Scientist: The target is an acyltransferase from Alphaproteobacteria: MIGKKAPKLVVRADVNITSSKNLTLGHDVSINHGTFLLCEGGLQIGDFVSIAHNTSIITTEHSYSDPDIPIKYQPIQRLPVVIGSNIWIGSRVTILAGVRIANGTIVAAGSVVTKSIEIENTIVGGIPARHIKMRL

The starting design is a 70-residue minibinder: MSREEKKQDLLEGLAEDKEFSEFMLGVGSEIAKEAEDEGNEELKQLAHQLMLTEIEAYREFKQKVEDFVQ

Structure prediction before any mutation:
């Protein structure tokens, strides 16, 4: 690359981002309509990432196991999410708190990612999301 | 945002979604074929379910866009 270009960012209408001060984005990120980024726990997104419509990324988790406290009053835990680079996240995906997604991952539409995806360059999908095949 | 600006924004978002959908349907079909060849019925059903989910999500989003621009 002979010259530097300014970071490209596309955030479509009806995207909701909470606590945006806790969101960091790399270069060339697109976020499609209806997507919800709950960033209270921290959200990092790398370079060349596409997030399709109506996806949710959650960075907090409600405690529920203390029998002496009504569930609604148990503490909120902040668990950062880290999305790498060169990633395509399909529509209607849910990514749960504390998840890390390795570079080069494709997440199929409708998936619920409950655990980190540690293998680079993979295609994952399902509820819960699991490795399906290598992209490369 | 003006109505024309929102219309263009929706059309661009739909075009991006279509590109992903076409790619993933191809991937899903390949996975289903491999699962069939290996006798892996569970993976075959997962691949088909992922493909159906992709189709529905695209159609729903496309309809939402068409309703707005008409």
């Amino acid at each position: 690359m002979i010259g530097k270009k300014a970071p490209k960012l596309v955030v479509r209408a009806d995207v909701n981002i909470t606590s945006s001060k806790n969101l960091t984005l790399g270069h060339d990120v697109s976020i499609n309509h209806g997507t919800f980024l709950l960033c209270e726990g921290g959200l990092q997104i790398g370079d060349f990432v596409s997030i399709a419509h109506n996806t949710s990324i959650i960075t907090t988790e409600h405690s529920y196991s203390d029998p002496d406290i009504p569930i609604k009053y148990q503490p909120i835990q902040r668990l950062p999410v880290v999305i790498g680079s060169n990633i395509w996240i399909g529509s209607r995906v849910t990514i749960l708190a504390g998840v890390r997604i390795a570079n080069g991952t494709i997440v199929a539409a409708g998936s619920v990612v409950t655990k980190s995806i540690e293998i680079e360059n993979t295609i994952v999908g399902g509820i819960p999301a699991r490795h399906i095949k290598m992209r490369l | 945002m003006s109505r024309e600006e929102k219309k263009q924004d929706l059309l661009e978002g739909l075009a991006e979604d279509k590109e992903f959908s076409e790619f993933m349907l191809g991937v899903g079909s390949e996975i289903a074929k491999e699962a069939e060849d290996e006798g892996n019925e569970e993976l075959k059903q997962l691949a088909h379910q992922l493909m159906l989910t992709e189709i529905e999500a695209y159609r729903e989003f496309k309809q939402k866009v068409e309703d707005f621009v008409q």

What is the site like?

Colleague: Two binder helices cover a hydrophobic patch formed by target Trp88, Ile106 and Ala108. Around it lie the target's Arg12, Asp14, His33, His53, Arg92, Arg130 and Lys133. All structures and shifts in binding here come from computation, not experiment.

Scientist: Each step builds on the best design so far, the parent sequence. First is p.Leu10Tyr, in helix 1, where leucine rests against target His33. What happens?

Colleague: It is predicted to strengthen binding greatly, and it joins the parent sequence. Tyrosine keeps the His33 contact and hydrogen-bonds to target Asp14, while binder Lys6 gains contact with target Ala13 and a salt bridge to Asp14. These gains probably outweigh a lost backbone hydrogen bond to target Asn32.

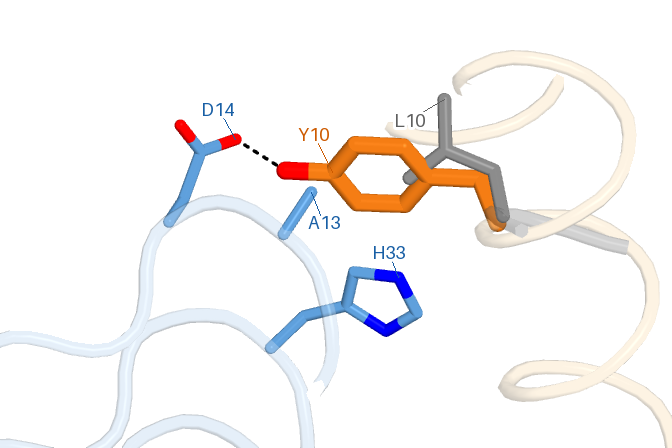
p.Leu10Tyr beside target Ala13, Asp14 and His33, with the old side chain gray, the new one orange and target residues blue. The close-ups each come from a single predicted structure, whose polar contacts are dashed; the discussion ignores those that don't recur across predictions.

Scientist: What about p.Glu16Trp/p.Phe61His? The glutamate pairs with target Arg12, and the phenylalanine lies against target His33 and His53.

Colleague: Predicted binding hardly changes, so the parent sequence stays. Tryptophan spreads over target Val10, Arg12, Ser30 and Asn32, while histidine keeps both neighbours and hydrogen-bonds to His33. Gains and losses may cancel.

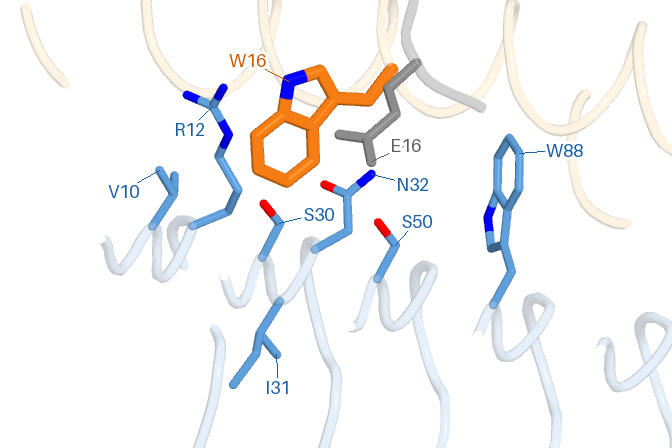
p.Glu16Trp near target Val10, Arg12, Ser30 and Asn32.

Scientist: In helix 2, Glu54 only grazes target Ala109. How does p.Glu54Pro fare?

Colleague: It is predicted to weaken binding sharply. Proline sits against Ala109, but binder Lys6 loses its salt bridge. Lacking a backbone amide hydrogen, proline probably disrupts the helix.

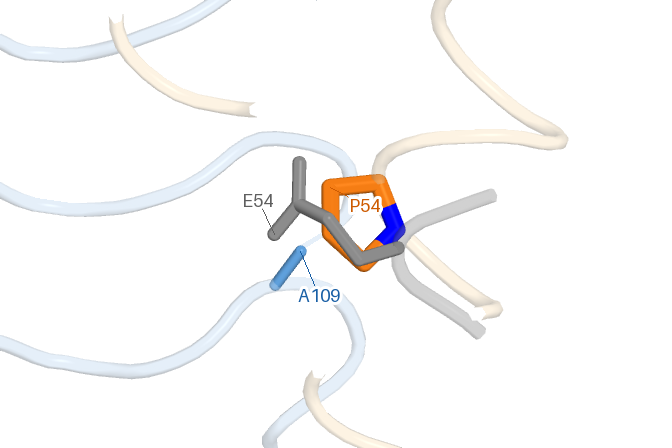
p.Glu54Pro beside target Ala109.

Scientist: And p.Leu46Tyr, where leucine just brushes target Arg130?

Colleague: Much weaker binding is predicted. Yet tyrosine hydrogen-bonds to the backbone of target Gly125 and Gly126 and lies against target Arg130 and Ile132. Those contacts don't explain the loss.

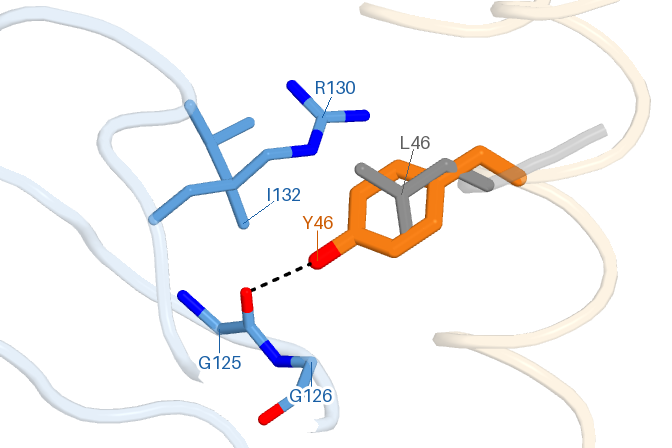
p.Leu46Tyr among target Gly125, Gly126, Arg130 and Ile132.

Scientist: Binder Gly13 has faint contact with target Arg12, Asn32 and His33. What does p.Gly13Asn do?

Colleague: The substitution is predicted to weaken binding greatly. Asparagine presses against all three and hydrogen-bonds to the His33 backbone. The helix may approach too closely here to accommodate it comfortably.

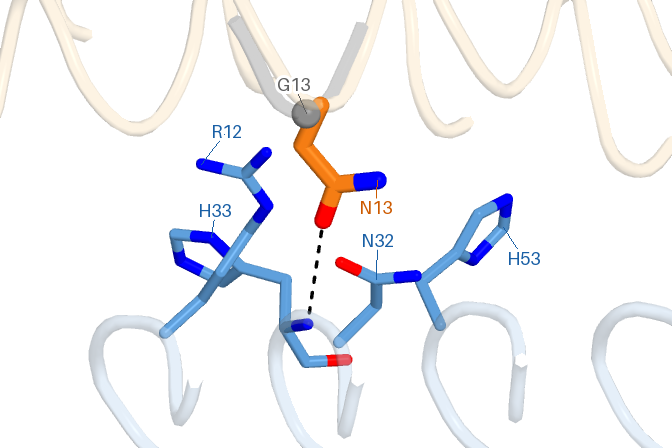
p.Gly13Asn facing target Arg12, Asn32 and His33.

Scientist: Next is p.Tyr10His, replacing the ring that contacts target Asp14 and His33.

Colleague: That is predicted to weaken binding. Histidine still meets His33, but the hydrogen bond to Asp14 disappears, as do binder Lys6's contacts. The shorter side chain apparently cannot span both target residues.

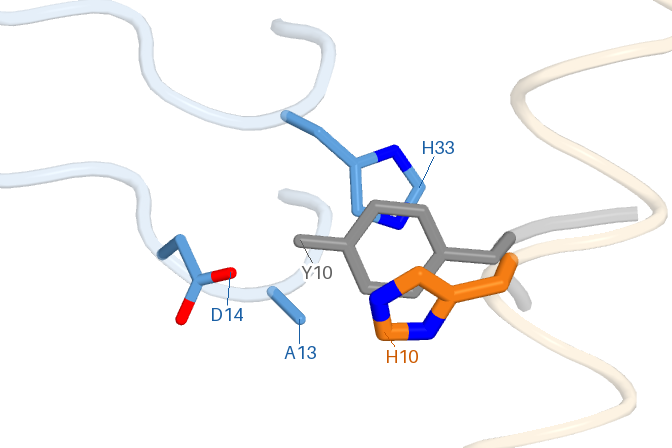
p.Tyr10His with target Ala13, Asp14 and His33.

Scientist: Consider p.Glu30Gln/p.Phe61His. The glutamate forms a salt bridge with target Lys133, and the phenylalanine meets target His33 and His53.

Colleague: Together they are predicted to weaken binding. Glutamine scarcely reaches Lys133, while histidine again hydrogen-bonds to His33. The lost salt bridge is a plausible cause, though neither substitution appears alone.

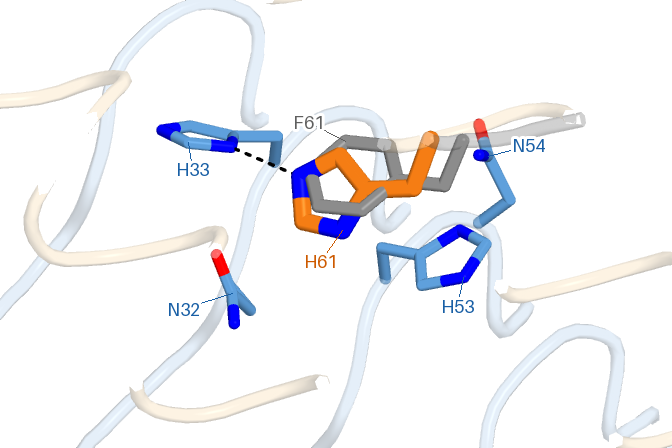
p.Phe61His near target Asn32, His33, His53 and Asn54.

Scientist: Binder Lys6 touches target Ala13 and pairs with target Asp14. What follows from p.Lys6Trp?

Colleague: Predicted binding weakens. Tryptophan retains only the Ala13 contact, suggesting that bulk cannot replace the charge pair.

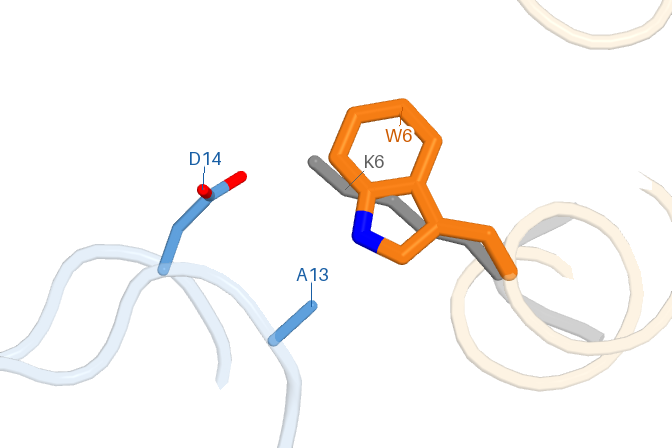
p.Lys6Trp beside target Ala13 and Asp14.

Scientist: And p.Glu12Ile, at a glutamate paired with target Arg12?

Colleague: Binding is expected to stay about level, and the parent sequence stands. Isoleucine leans on Arg12 instead. Binder Asp9 and Glu16 also pair with that arginine, perhaps making this bridge dispensable.

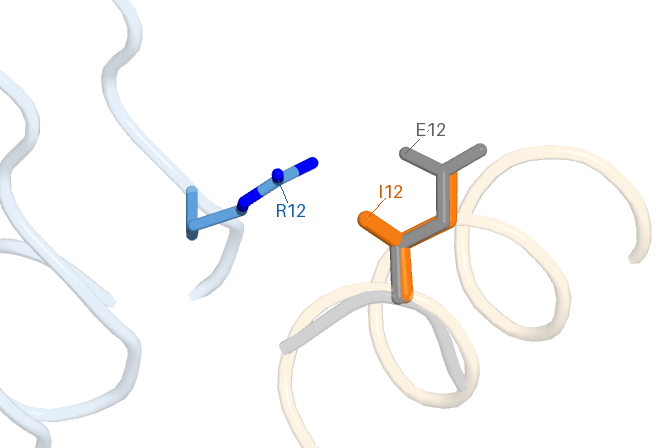
p.Glu12Ile next to target Arg12.

Scientist: What of p.Tyr10Arg/p.Leu43Phe? The tyrosine engages target Asp14 and His33, and the leucine skims target Ile132.

Colleague: This step is predicted to weaken binding substantially. Arginine pairs with Asp14 and still touches His33, and phenylalanine meets Ile132, but binder Lys6 loses its contacts. Arginine may displace that lysine, though either substitution could be responsible.

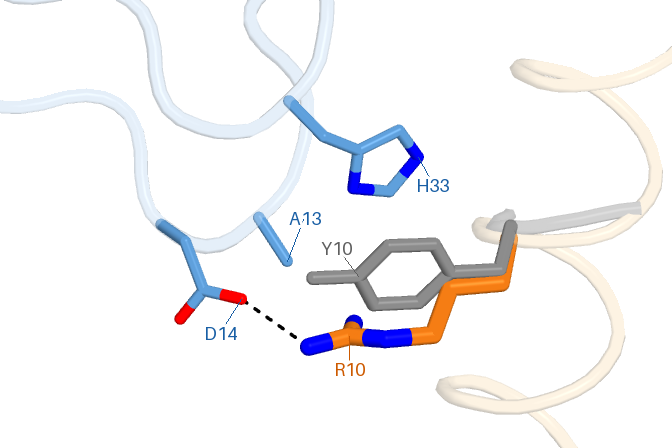
p.Tyr10Arg near target Ala13, Asp14 and His33.

Scientist: Back at binder Leu46, with its slight contact to target Arg130, what does p.Leu46Arg do?

Colleague: It is predicted to strengthen binding and is carried forward. Despite the neighbouring positive charge, arginine lies along Arg130 and hydrogen-bonds to the backbone of target Gly125, Arg130 and His131. Tyrosine also makes backbone bonds here, so arginine's flexibility may be what distinguishes it.

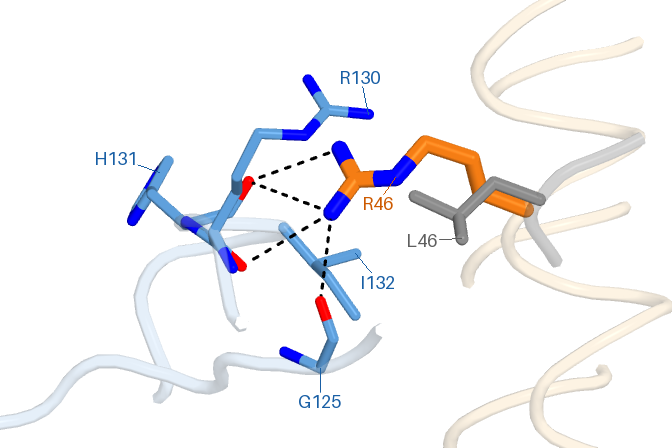
p.Leu46Arg among target Gly125, Arg130, His131 and Ile132.

Scientist: Then comes p.Glu60Arg, where glutamate forms a salt bridge with target Arg92.

Colleague: The prediction is essentially unchanged, so it isn't adopted. Two positive charges now sit close together. Solvent may screen them, and the original bridge seems to contribute little.

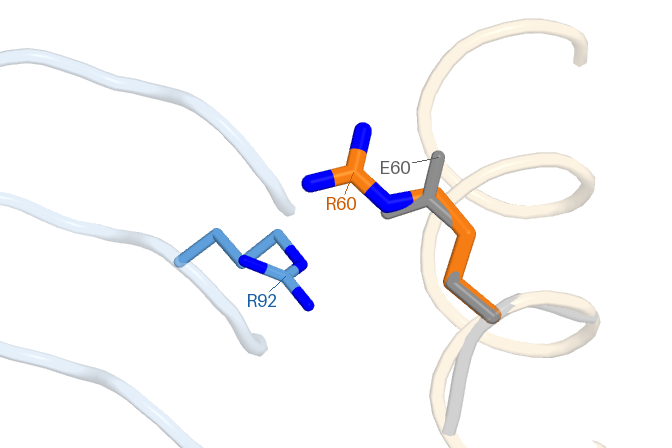
p.Glu60Arg beside target Arg92.

Scientist: How about p.Glu16Lys, at another partner of target Arg12?

Colleague: A large weakening of binding is predicted. The salt bridge goes, and lysine only grazes target Trp88. Since the earlier design with tryptophan here tolerates losing that bridge, positive charge near Arg12 is the likelier problem.

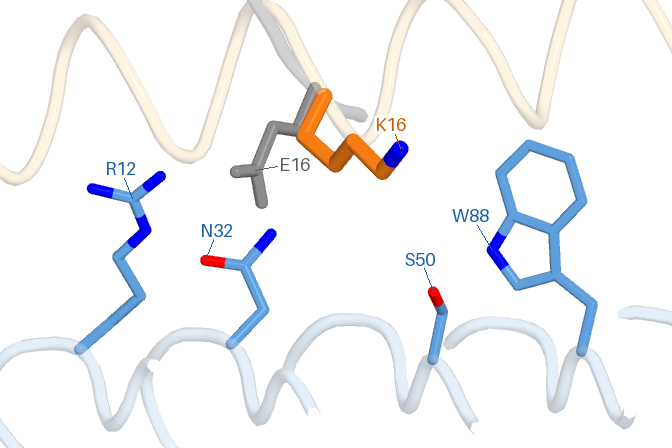
p.Glu16Lys with target Arg12, Asn32, Ser50 and Trp88.

Scientist: Take p.Glu34Ile/p.Phe61Tyr. The glutamate pairs with target Lys133, and the phenylalanine sits against target His33 and His53.

Colleague: The pair is predicted to weaken binding severely. Isoleucine makes no lasting target contact, while tyrosine keeps the packing and hydrogen-bonds to target Asn32 and His33. Losing a Lys133 bridge may again matter, but the two effects can't be separated.

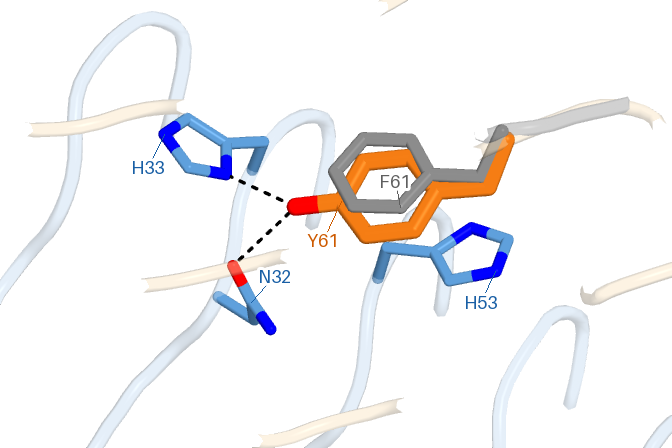
p.Phe61Tyr facing target Asn32, His33 and His53.

Scientist: And p.Leu50Tyr/p.Phe61Leu? The leucine touches target Ala108, and the phenylalanine those same two histidines.

Colleague: Modelled binding weakens greatly. Tyrosine trades Ala108 for target Gly125 and Ile132, hydrogen-bonding to the glycine's backbone, while the new leucine still meets both histidines. Either leaving Ala108 or losing the ring at binder position 61 could be costly.

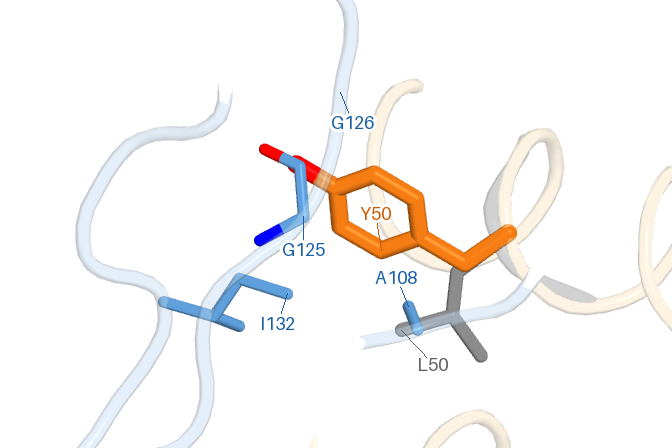
p.Leu50Tyr near target Ala108, Gly125, Gly126 and Ile132.

Scientist: What happens with p.Glu19Tyr/p.Ala57Ile? The glutamate has no stable target contact, and the alanine touches target Arg92.

Colleague: They are predicted to strengthen binding, and both enter the parent sequence. Tyrosine finds no steady partner, while isoleucine keeps Arg92 and takes over contact with target Ala109 from binder Thr53. Better filling of that space may help, although neither substitution can be credited alone.

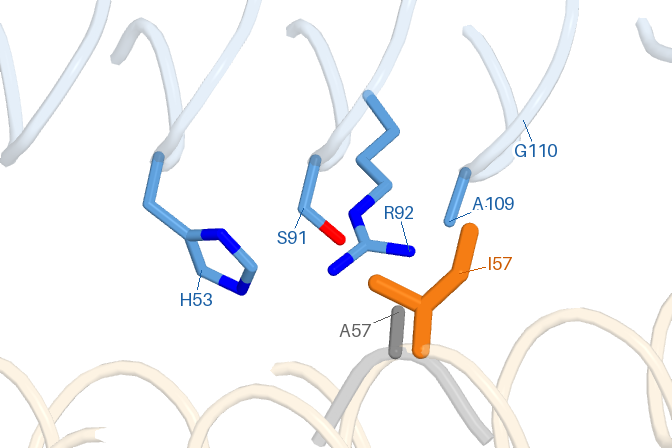
p.Ala57Ile among target His53, Arg92 and Ala109.

Scientist: And p.Glu16Thr, again at the glutamate paired with target Arg12?

Colleague: Little difference in binding is predicted, so glutamate stays. Threonine hardly reaches Arg12, supporting the idea that avoiding positive charge here matters more than keeping the bridge.

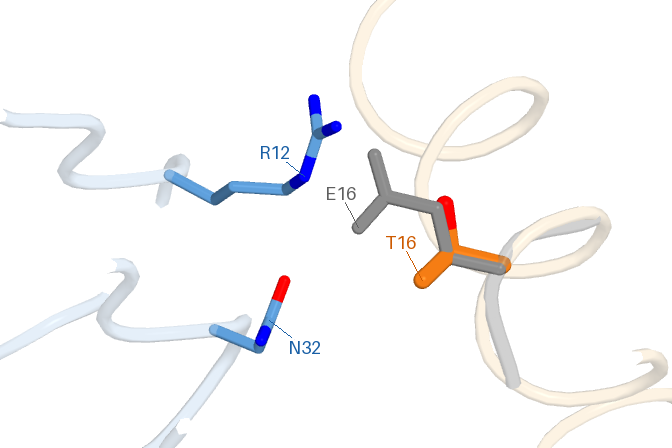
p.Glu16Thr beside target Arg12 and Asn32.

Scientist: Which design is best overall?

Colleague: The one carrying p.Leu10Tyr/p.Glu19Tyr/p.Leu46Arg/p.Ala57Ile, with a confidently modelled interface and much stronger predicted binding than the start: MSREEKKQDYLEGLAEDKYFSEFMLGVGSEIAKEAEDEGNEELKQRAHQLMLTEIEIYREFKQKVEDFVQ

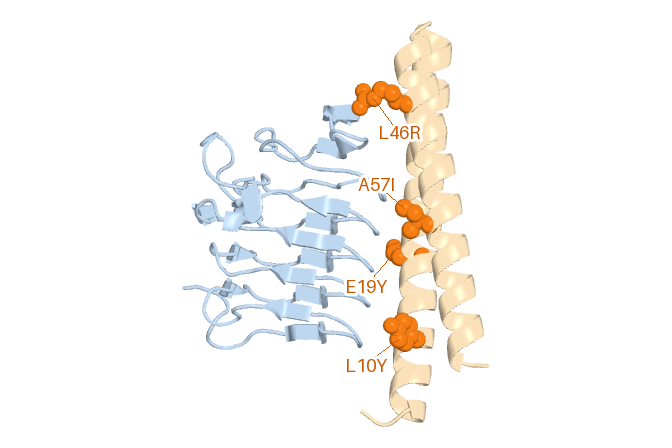
The final complex, with the target pale blue, the binder pale orange and side chains that differ from the start as orange spheres.

Scientist: So what does this target want from a binder?

Colleague: In the modelled hydrophobic centre, binder Phe20, Phe23, Met24 and Leu50 cover target Trp88, Ile106 and Ala108, though the first three are never varied. Around it, the predictions favor binder Tyr10 and Lys6 engaging target Asp14, and binder Arg46 reaching the target backbone. From paired substitutions, they more tentatively favor binder Ile57 alongside Tyr19, Phe61 against the target histidines, and Glu30 and Glu34 beside target Lys133. The salt bridges from binder positions 12, 16 and 60 look individually optional.

On the binder, the predictions argue against proline at 54, asparagine in place of Gly13, lysine at 16 and tyrosine at 46. Extra contacts alone do not guarantee stronger predicted binding.